Engineer: The target is an autotransporter domain-containing protein from Devosia sp. Root635, possibly just one domain of it.

Target sequence: MPYVSVATSLVPMAGVTLALKAETGVELADPLDGAAGRTAALDLGATWLLTPDITLSANLAAQQEWGLFDESIGRSVRMATLGARYAVSERFTYGARLSWSRHDDPGASYDKAGLALSLRGDF

Starting antibody Fv: VH: QVQLQQSGPELVRPGASVKMSCKASGYTFTSYAMHWVKQRPGQALEWIGMIDPDKGYKTLNQKFRGKATLNVDKSSNTAYMQLSSLTSEDSAVYYCAREEGSDDYWGQGTTLTVSS VL: DIQMTQSPASLSASVGETVTITCRASENVFMLLTWYQQKQGKSPQLLVYNADFLAEGVPSRFSGSGSGTQFSLKINSLQPEDFGGYFCQHYFRFKYTFGGGTKLEVK

Here is the predicted structure of the unmutated complex.
């Protein structure tokens, strides 16, 4: 399937990285389902090394589907994530992540949301 | 309370077609997409596609285009899948499933056996 | 399309051991990765969604991790009921793809 994508990142200051990925493409018609469509996706990310041991992160992502030759609007997904990691030592890292996503189409709309806490130990 | 009841086992000959059903209850049928999944014995799950029962929008895995056809009957809260031009590779258990939030609901599976 | 590589394909372990199963995607799937458990003769059951959120009723000995292209499922202190099949699944470009699966067997 033909898709075009762009990915880039920049470091506006020490310890901060911003990243962008965008793509668009065409889903060609299949004789049996009769559908053709266009898709687009965007991913924006940020990572901040607040200290040598603490990393913060944020991410926004979106995907959208449309009809190729008509104005129909298909499915969409929206996602946002915030995270923090704390390396207590070389062996132990605490983490926390908040996430939210919204899935939309006329017959399948729902949210997913949560908080995840983690402790990783390497022995 | 949410239930997905699938049709019974099917034994068919190569080259034939089969139509299996998935009757939904315990929720508003038109508010959630219905997915179909294939699993051959001892093999991985394969996503076949999904159908939006309200507007009829469908998405199929490319592998199943020309093989699977998805439909719904809103009046009976039933999703259907038809498989055509059957071969031994189509012998599998077929599941319907509905995803929502932190939960999934799966049917019990329909076993299809294609043999001469 | 996205390729999912799940490893190992089979794994033998004893009750009380800790095991890790991995999934690798060929492209970034963000956090939209799901883990299922499937016992013999049964339909799949949701275990983890959005990479690291436990589904309702799932014991805390299960944990998911990862993002982007690399994901793991860890099972601490295996119980007899944990033996069976495990599958990852992702959602990308409005299509779903399952990993090849892992069969977890008692040693």
């Amino acid at each position: 399937m033909p898709y075009v994508s762009v990915a880039t990142s920049l470091v506006p200051m020490a310890g901060v990285t911003l990243a962008l990925k965008a793509e668009t493409g065409v889903e060609l018609a299949d004789p049996l389902d009769g559908a053709a469509g266009r898709t687009a996706a965007l991913d924006l990310g940020a990572t901040w090394l607040l200290t040598p041991d603490i990393t913060l992160s944020a991410n926004l992502a979106a995907q959208q589907e449309w009809g190729l030759f008509d104005e129909s609007i298909g499915r969409s997904v929206r996602m946002a994530t915030l995270g923090a990691r704390y390396a207590v030592s070389e062996r132990f890292t605490y983490g926390a992540r908040l996430s939210w996503s919204r899935h939309d189409d006329p017959g399948a709309s729902y949210d997913k949301a949560g908080l995840a806490l983690s402790l990783r130990g390497d022995f | 309370q949410v239930q997905l009841q699938q049709s019974g086992p099917e034994l068919v000959r190569p080259g034939a077609s089969v139509k299996m059903s998935c009757k939904a209850s315990g929720y508003t049928f038109t508010s959630y997409a219905m997915h179909w999944v294939k699993q051959r014995p001892g093999q991985a799950l394969e996503w076949i596609g999904m159908i939006d029962p309200d507007k009829g929008y469908k998405t199929l895995n490319q592998k199943f285009r020309g093989k699977a056809t998805l439909n719904v009957d809103k009046s009976s809260n039933t999703a259907y899948m038809q498989l055509s031009s059957l071969t031994s590779e189509d012998s599998a258990v077929y599941y319907c499933a509905r995803e929502e939030g932190s939960d999934d609901y799966w049917g019990q599976g329909t076993t299809l056996t294609v043999s001469s | 399309d996205i390729q999912m590589t799940q490893s190992p394909a089979s794994l033998s372990a004893s009750v009380g051991e800790t095991v890790t199963i991995t999934c690798r995607a060929s492209e970034n799937v963000f956090m939209l990765l799901t883990w299922y458990q499937q016992k013999q003769g049964k339909s799949p059951q949701l275990l983890v969604y959005n990479a690291d959120f436990l589904a309702e009723g799932v014991p805390s000995r299960f944990s998911g991790s990862g993002s982007g292209t690399q994901f793991s499922l860890k099972i601490n202190s295996l119980q007899p009921e944990d033996f069976g099949g495990y599958f990852c699944q992702h959602y990308f470009r409005f299509k779903y793809t399952f990993g090849g699966g892992t069969k977890l067997e008692v040693k």

Analyst: Every structure and outcome here is computed, with nothing measured in a lab.

Engineer: With each chain numbered sequentially, H: and L: marking the antibody and target residues unprefixed, what does H:Ala33Gln do?

Analyst: This CDR-H1 alanine has no steady contact, and predicted affinity holds level. Glutamine only grazes Pro106, apparently adding little, so the parent stays.

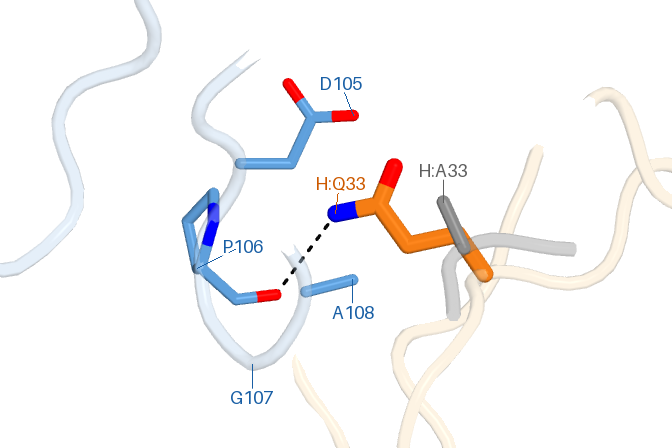
H:Ala33Gln near Pro106 and Gly107, with the old side chain gray, the new one orange and target residues blue. Dashes in these pictures mark polar contacts in a single prediction; the text counts only contacts that most of the models share.

Engineer: What about H:Thr30Val + L:Tyr91Asp?

Analyst: The threonine brushes Gly107, and the CDR-L3 tyrosine rests against Val77. Predicted affinity is about the same. The pose shifts, leaving valine without a partner and aspartate just reaching Gln63. New contacts elsewhere may compensate, but neither mutation is kept.

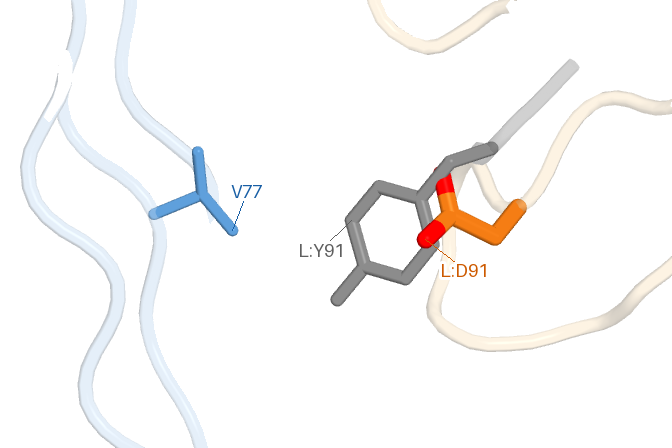
L:Tyr91Asp with target Val77.

Engineer: And L:Asp52Glu + L:Phe94Leu?

Analyst: The CDR-L2 aspartate pairs with Arg97, while the CDR-L3 phenylalanine covers a patch including Thr39, Glu65 and Arg75. Predicted affinity rises, making this the parent. In a shifted pose, the longer glutamate keeps the salt bridge and also lies against Arg97, and leucine settles among Glu27, Thr39 and Glu65. Either could be responsible.

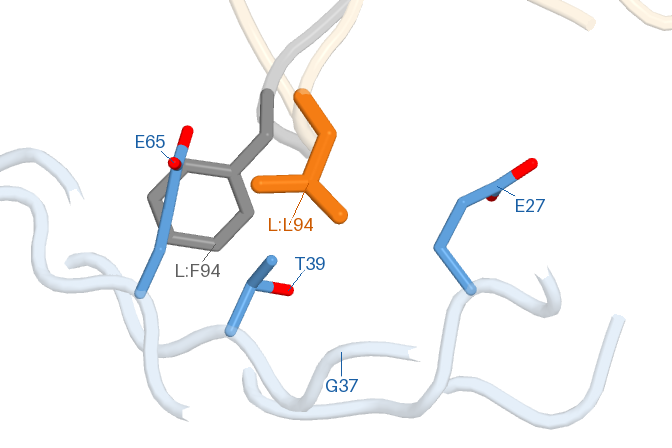
L:Phe94Leu among Glu27, Gly37, Thr39 and Glu65, with the old binder laid onto the new pose.

Engineer: Suppose those two residues change again, with L:Glu52Gly + L:Leu94Ile.

Analyst: That alters the Arg97 partner and the leucine over Thr39. Predicted affinity falls sharply, and no reliable pose emerges. Glycine cannot form the salt bridge, and isoleucine's early branch may fit poorly.

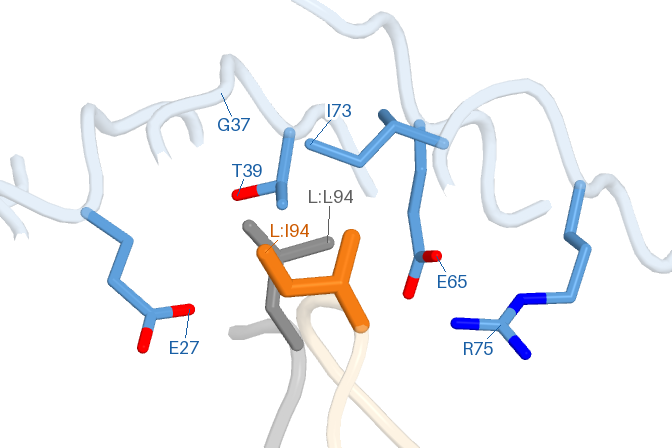
L:Leu94Ile near Glu27, Thr39 and Glu65.

Engineer: How does H:Glu100Tyr + L:Tyr91His fare?

Analyst: The CDR-H3 glutamate touches Tyr110. The light-chain tyrosine now contacts Gln63 and Arg75 and hydrogen-bonds to Glu65. Predicted affinity rises, and both mutations carry forward. The new tyrosine only skims Asp105, and the histidine Arg75. The benefit may come from a changed pose that brings L:Tyr49 against His103 and Tyr110.

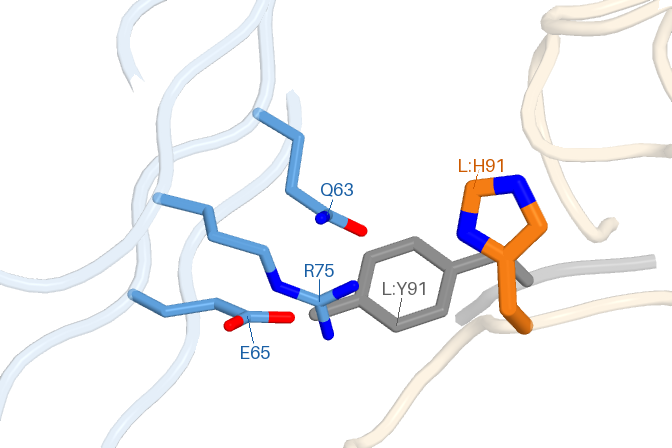
L:Tyr91His beside Gln63, Glu65 and Arg75.

Engineer: What happens with L:Phe92Gln + L:Lys95Arg?

Analyst: In CDR-L3, the ring lies over Glu23 and Ala41, and the lysine pairs with Glu27. This variant's predicted affinity falls. Arginine preserves the salt bridge, while glutamine trades ring packing for a hydrogen bond to Glu23. That trade is the likelier cost, though it isn't isolated.

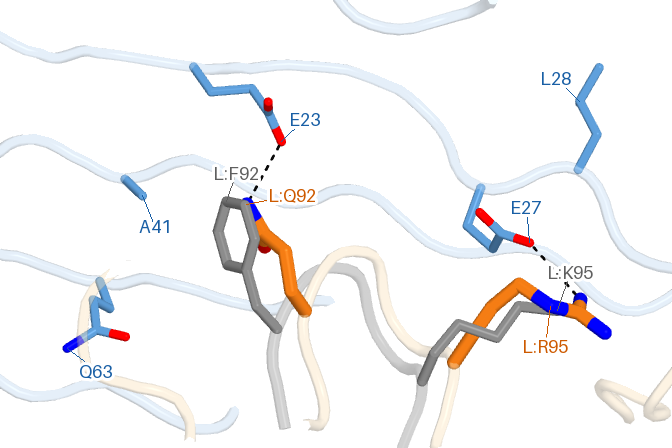
L:Phe92Gln + L:Lys95Arg near Glu23, Glu27 and Ala41.

Engineer: And L:Phe30Leu alone?

Analyst: This CDR-L1 ring spans two strands, from Lys21 to Glu23 and Ala41 to Asp43. Predicted affinity falls. Leucine retains only Asp43, suggesting that the patch needs a broad, flat side chain.

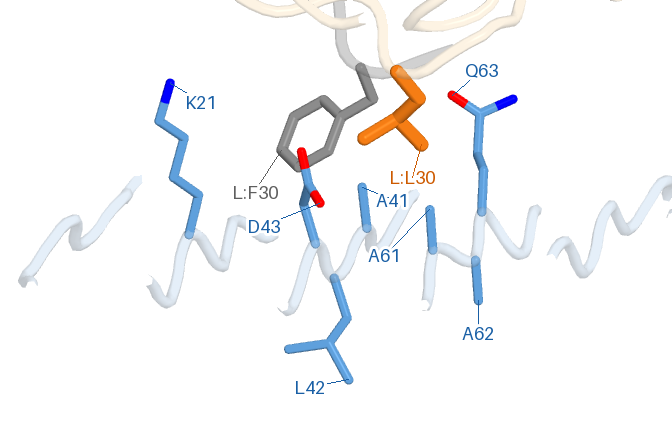
L:Phe30Leu near Lys21, Ala41, Leu42 and Asp43.

Engineer: What does H:Glu99Tyr do?

Analyst: It replaces a CDR-H3 glutamate that forms a salt bridge with Arg75. Predicted affinity rises, giving a new parent. Tyrosine makes no steady target contact, so the contacts don't explain the gain.

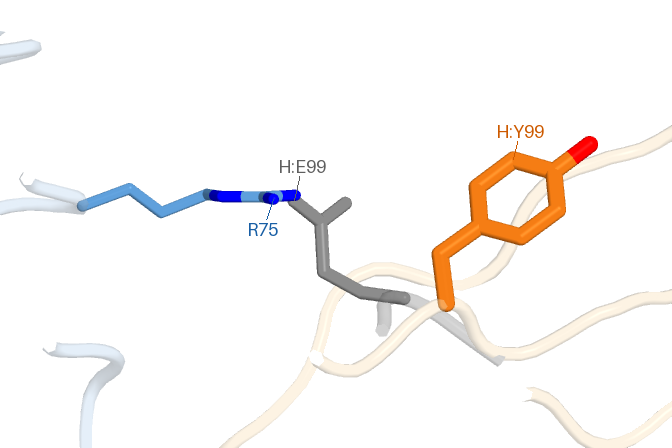
H:Glu99Tyr with target Arg75.

Engineer: How about L:Met31His + L:Tyr49Asp?

Analyst: The CDR-L1 methionine contacts Ala61, Ala62, Val77 and Met79, while the framework tyrosine now only grazes Tyr110 and Lys112. Predicted affinity rises with this pair, and both are kept. Histidine retains just Met79, but aspartate forms a salt bridge with Lys112. That charge match plausibly helps, although the mutations aren't separated.

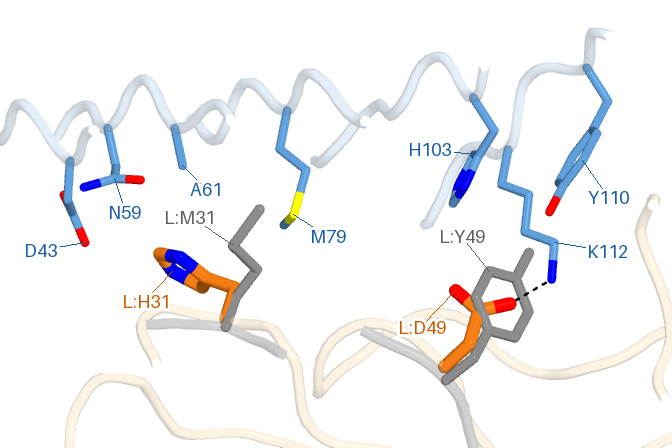
L:Met31His + L:Tyr49Asp near Met79, Tyr110 and Lys112.

Engineer: What comes of H:Tyr100Phe + H:Gly101Ser in CDR-H3?

Analyst: The tyrosine now leans on Arg75, and the glycine's backbone hydrogen-bonds to Asp105. Predicted affinity falls steeply. Phenylalanine touches both residues, but serine loses the backbone bond. The loop may need glycine's flexibility, though the missing hydroxyl could also matter.

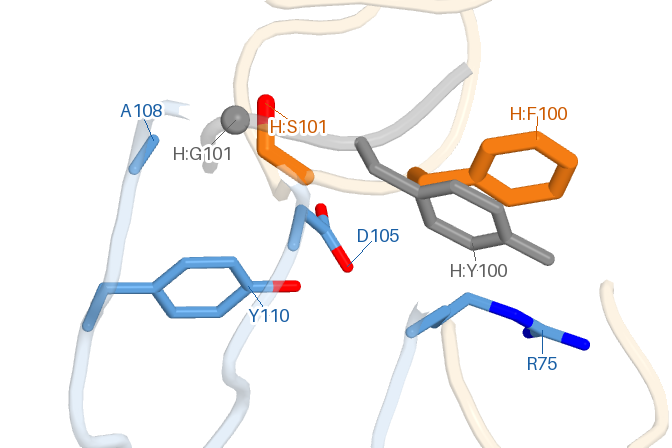
H:Tyr100Phe + H:Gly101Ser near Arg75, Asp105 and Tyr110.

Engineer: What if H:Tyr99Glu + L:Leu94Phe restores two starting residues?

Analyst: The tyrosine has no steady partner, and the leucine meets Glu27, Gly37, Thr39 and Glu65. There is a large fall in predicted affinity. Glutamate merely brushes Arg75, while phenylalanine keeps leucine's contacts and adds Arg38, so wider contact is no guarantee. The result fits the earlier preference for H:Tyr99, leaving phenylalanine's share unclear.

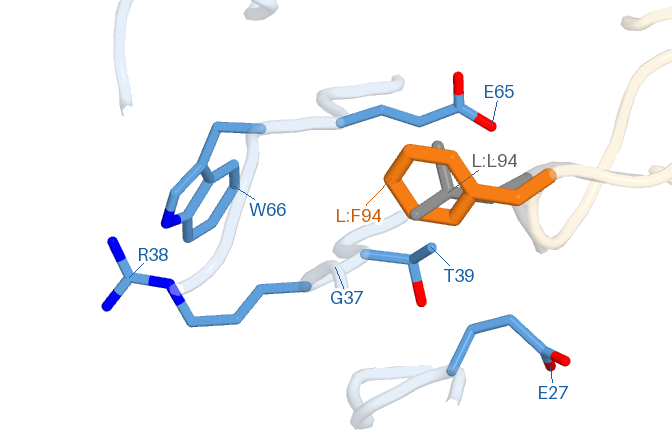
L:Leu94Phe among Glu27, Gly37, Arg38, Thr39 and Glu65.

Engineer: And H:Lys55Gly + L:His31Arg?

Analyst: The CDR-H2 lysine lightly touches Ser72, and the histidine sits against Met79. Predicted affinity falls a long way. Glycine touches nothing, while arginine gains a salt bridge to Asp43 and a hydrogen bond to Asn59. L:Asp49 loses its packing with Lys112, but the contacts offer no clear explanation.

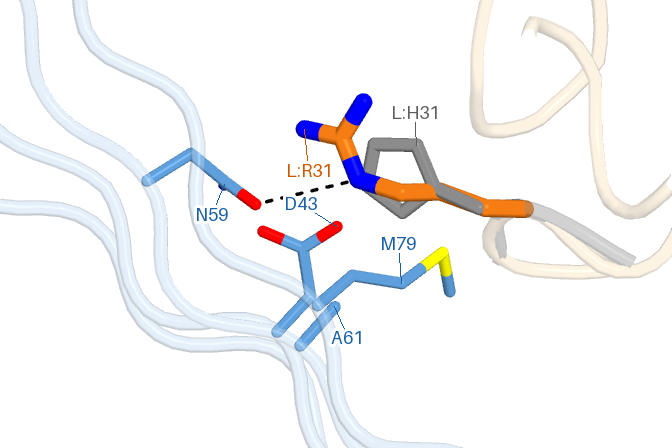
L:His31Arg near Asp43, Asn59 and Met79.

Engineer: Where does H:Gly101Ser + L:Arg93Tyr lead?

Analyst: The glycine bonds to Asp105, and the CDR-L3 arginine lies against Tyr3 and pairs with Glu23. Predicted affinity falls heavily, leaving no trustworthy pose. Tyrosine cannot supply the positive charge, but this serine also appeared in an earlier loss, so either may contribute.

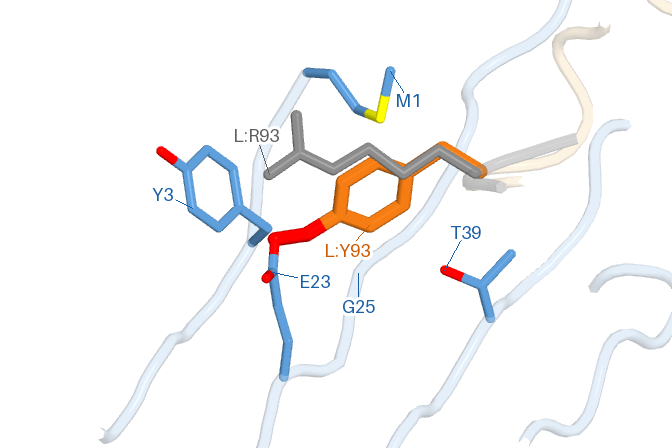
L:Arg93Tyr near Tyr3 and Glu23.

Engineer: What about H:Tyr32Ser + L:Phe53Glu?

Analyst: The CDR-H1 tyrosine contacts Gly107, and the CDR-L2 phenylalanine covers Met79, Ser99 to Ser101, Lys112 and Ala113. Here predicted affinity falls. Serine loses contact. Glutamate hydrogen-bonds to Ser101 and His103 but covers less, and L:Asp49 loses its salt bridge. The polar gains probably cannot offset those losses.

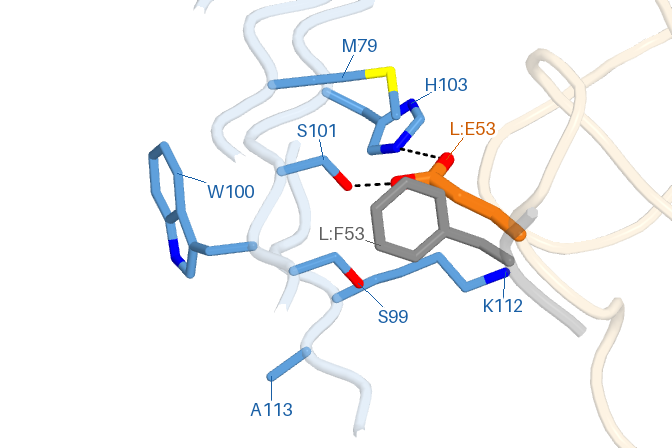
L:Phe53Glu near Met79, Ser101, His103 and Lys112.

Engineer: How does L:Leu32Thr + L:Leu94Asp compare?

Analyst: The first leucine, in CDR-L1, touches Gln63, and the second sits between Glu27 and Glu65. Predicted affinity falls far below the parent's. Threonine keeps its contact, but aspartate loses the packing and places a negative charge near Glu65, making repulsion a likely contributor.

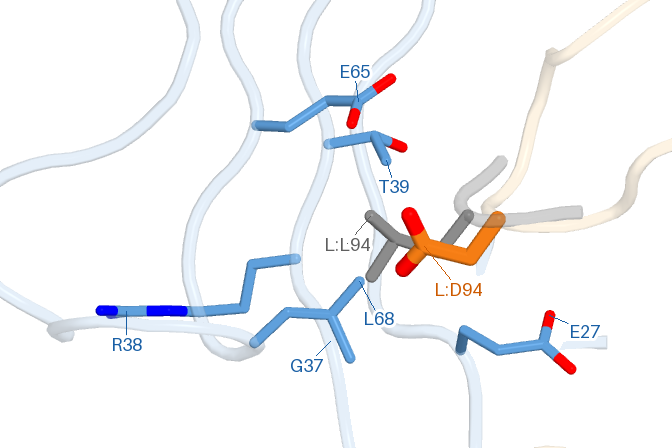
L:Leu94Asp near Glu27, Thr39 and Glu65.

Engineer: And H:Gly101Phe + L:Arg93Tyr?

Analyst: Again these residues hold Asp105, Tyr3 and Glu23. Predicted affinity falls sharply, with no dependable pose. A bulky ring may distort CDR-H3, and the Glu23 charge pair cannot form. Neither effect is isolated.

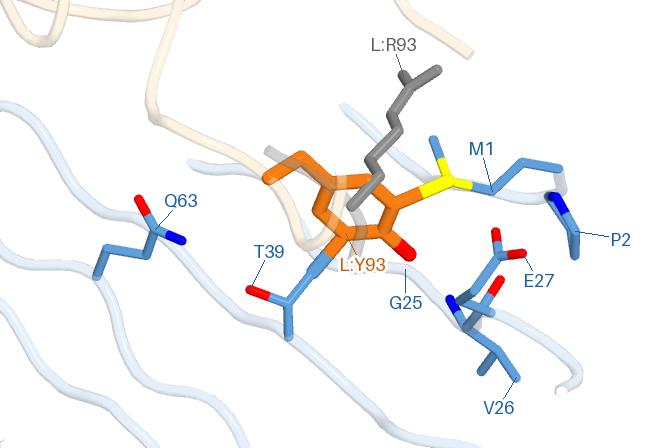
L:Arg93Tyr near Met1, Gly25, Glu27 and Thr39.

Engineer: What does L:Phe30Ile + L:Leu94Arg give?

Analyst: The ring covers the strands around Ala22 and Leu42, and the leucine lies by Glu27, Thr39 and Glu65. The fall in predicted affinity is large. Arginine pairs with Glu65, but isoleucine keeps only Asp43 from the ring's patch, reaching Ala61 and Ala62 instead. As with L:Phe30Leu, losing the ring probably hurts, and arginine may add to the cost.

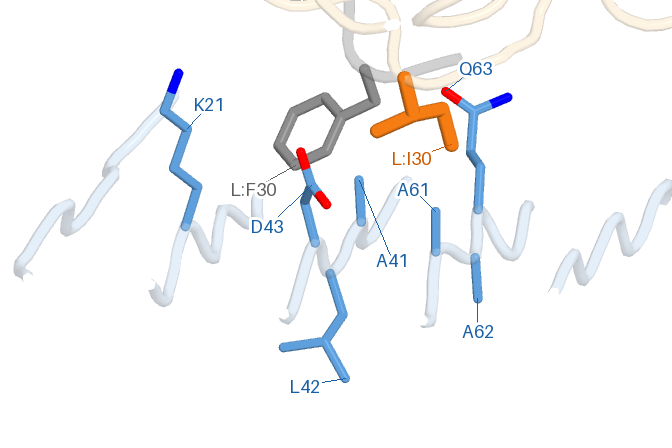
L:Phe30Ile near Lys21, Asp43, Ala61 and Ala62.

Engineer: Which design is best overall?

Analyst: The parent carrying H:Glu99Tyr + H:Glu100Tyr + L:Met31His + L:Tyr49Asp + L:Asp52Glu + L:Tyr91His + L:Phe94Leu. Its modelled interface is confident, and its predicted affinity is far above the start's.

Final sequence: VH: QVQLQQSGPELVRPGASVKMSCKASGYTFTSYAMHWVKQRPGQALEWIGMIDPDKGYKTLNQKFRGKATLNVDKSSNTAYMQLSSLTSEDSAVYYCARYYGSDDYWGQGTTLTVSS VL: DIQMTQSPASLSASVGETVTITCRASENVFHLLTWYQQKQGKSPQLLVDNAEFLAEGVPSRFSGSGSGTQFSLKINSLQPEDFGGYFCQHHFRLKYTFGGGTKLEVK

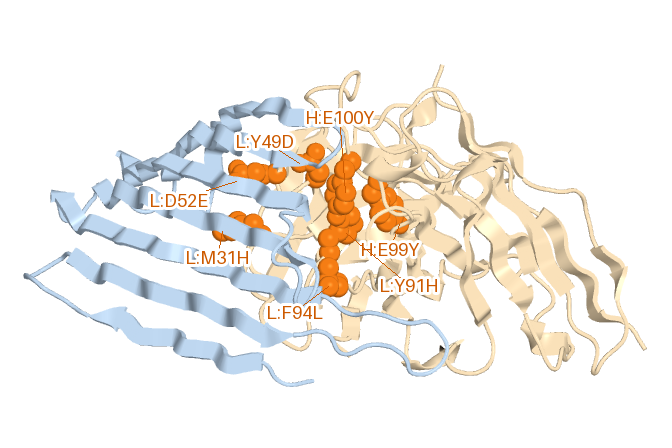
The whole final complex, with the target pale blue, the binder pale orange and side chains that differ from the start as orange spheres.

Engineer: So what does this target want from a binder?

Analyst: The predictions favor a light chain that lays aromatic rings across the strands: L:Phe30 over Lys21 to Glu23 and Ala41 to Asp43, L:Phe92 by Ala41, and L:Phe53 between Met79 and Lys112. Matched charges surround them, with L:Asp49 facing Lys112, L:Glu52 facing Arg97, L:Arg93 facing Glu23 and L:Lys95 facing Glu27. Leucine suits L:94, and the heavy chain does best with H:Tyr99, H:Tyr100 and a flexible H:Gly101 beside Asp105.

The predictions disfavor swapping those light-chain rings for aliphatic or polar side chains, putting an acid near Glu65, adding a side chain at H:101, or counting on an extra salt bridge alone. Only L:Phe30 and H:Tyr99 are supported by single mutations, so the other preferences are less certain.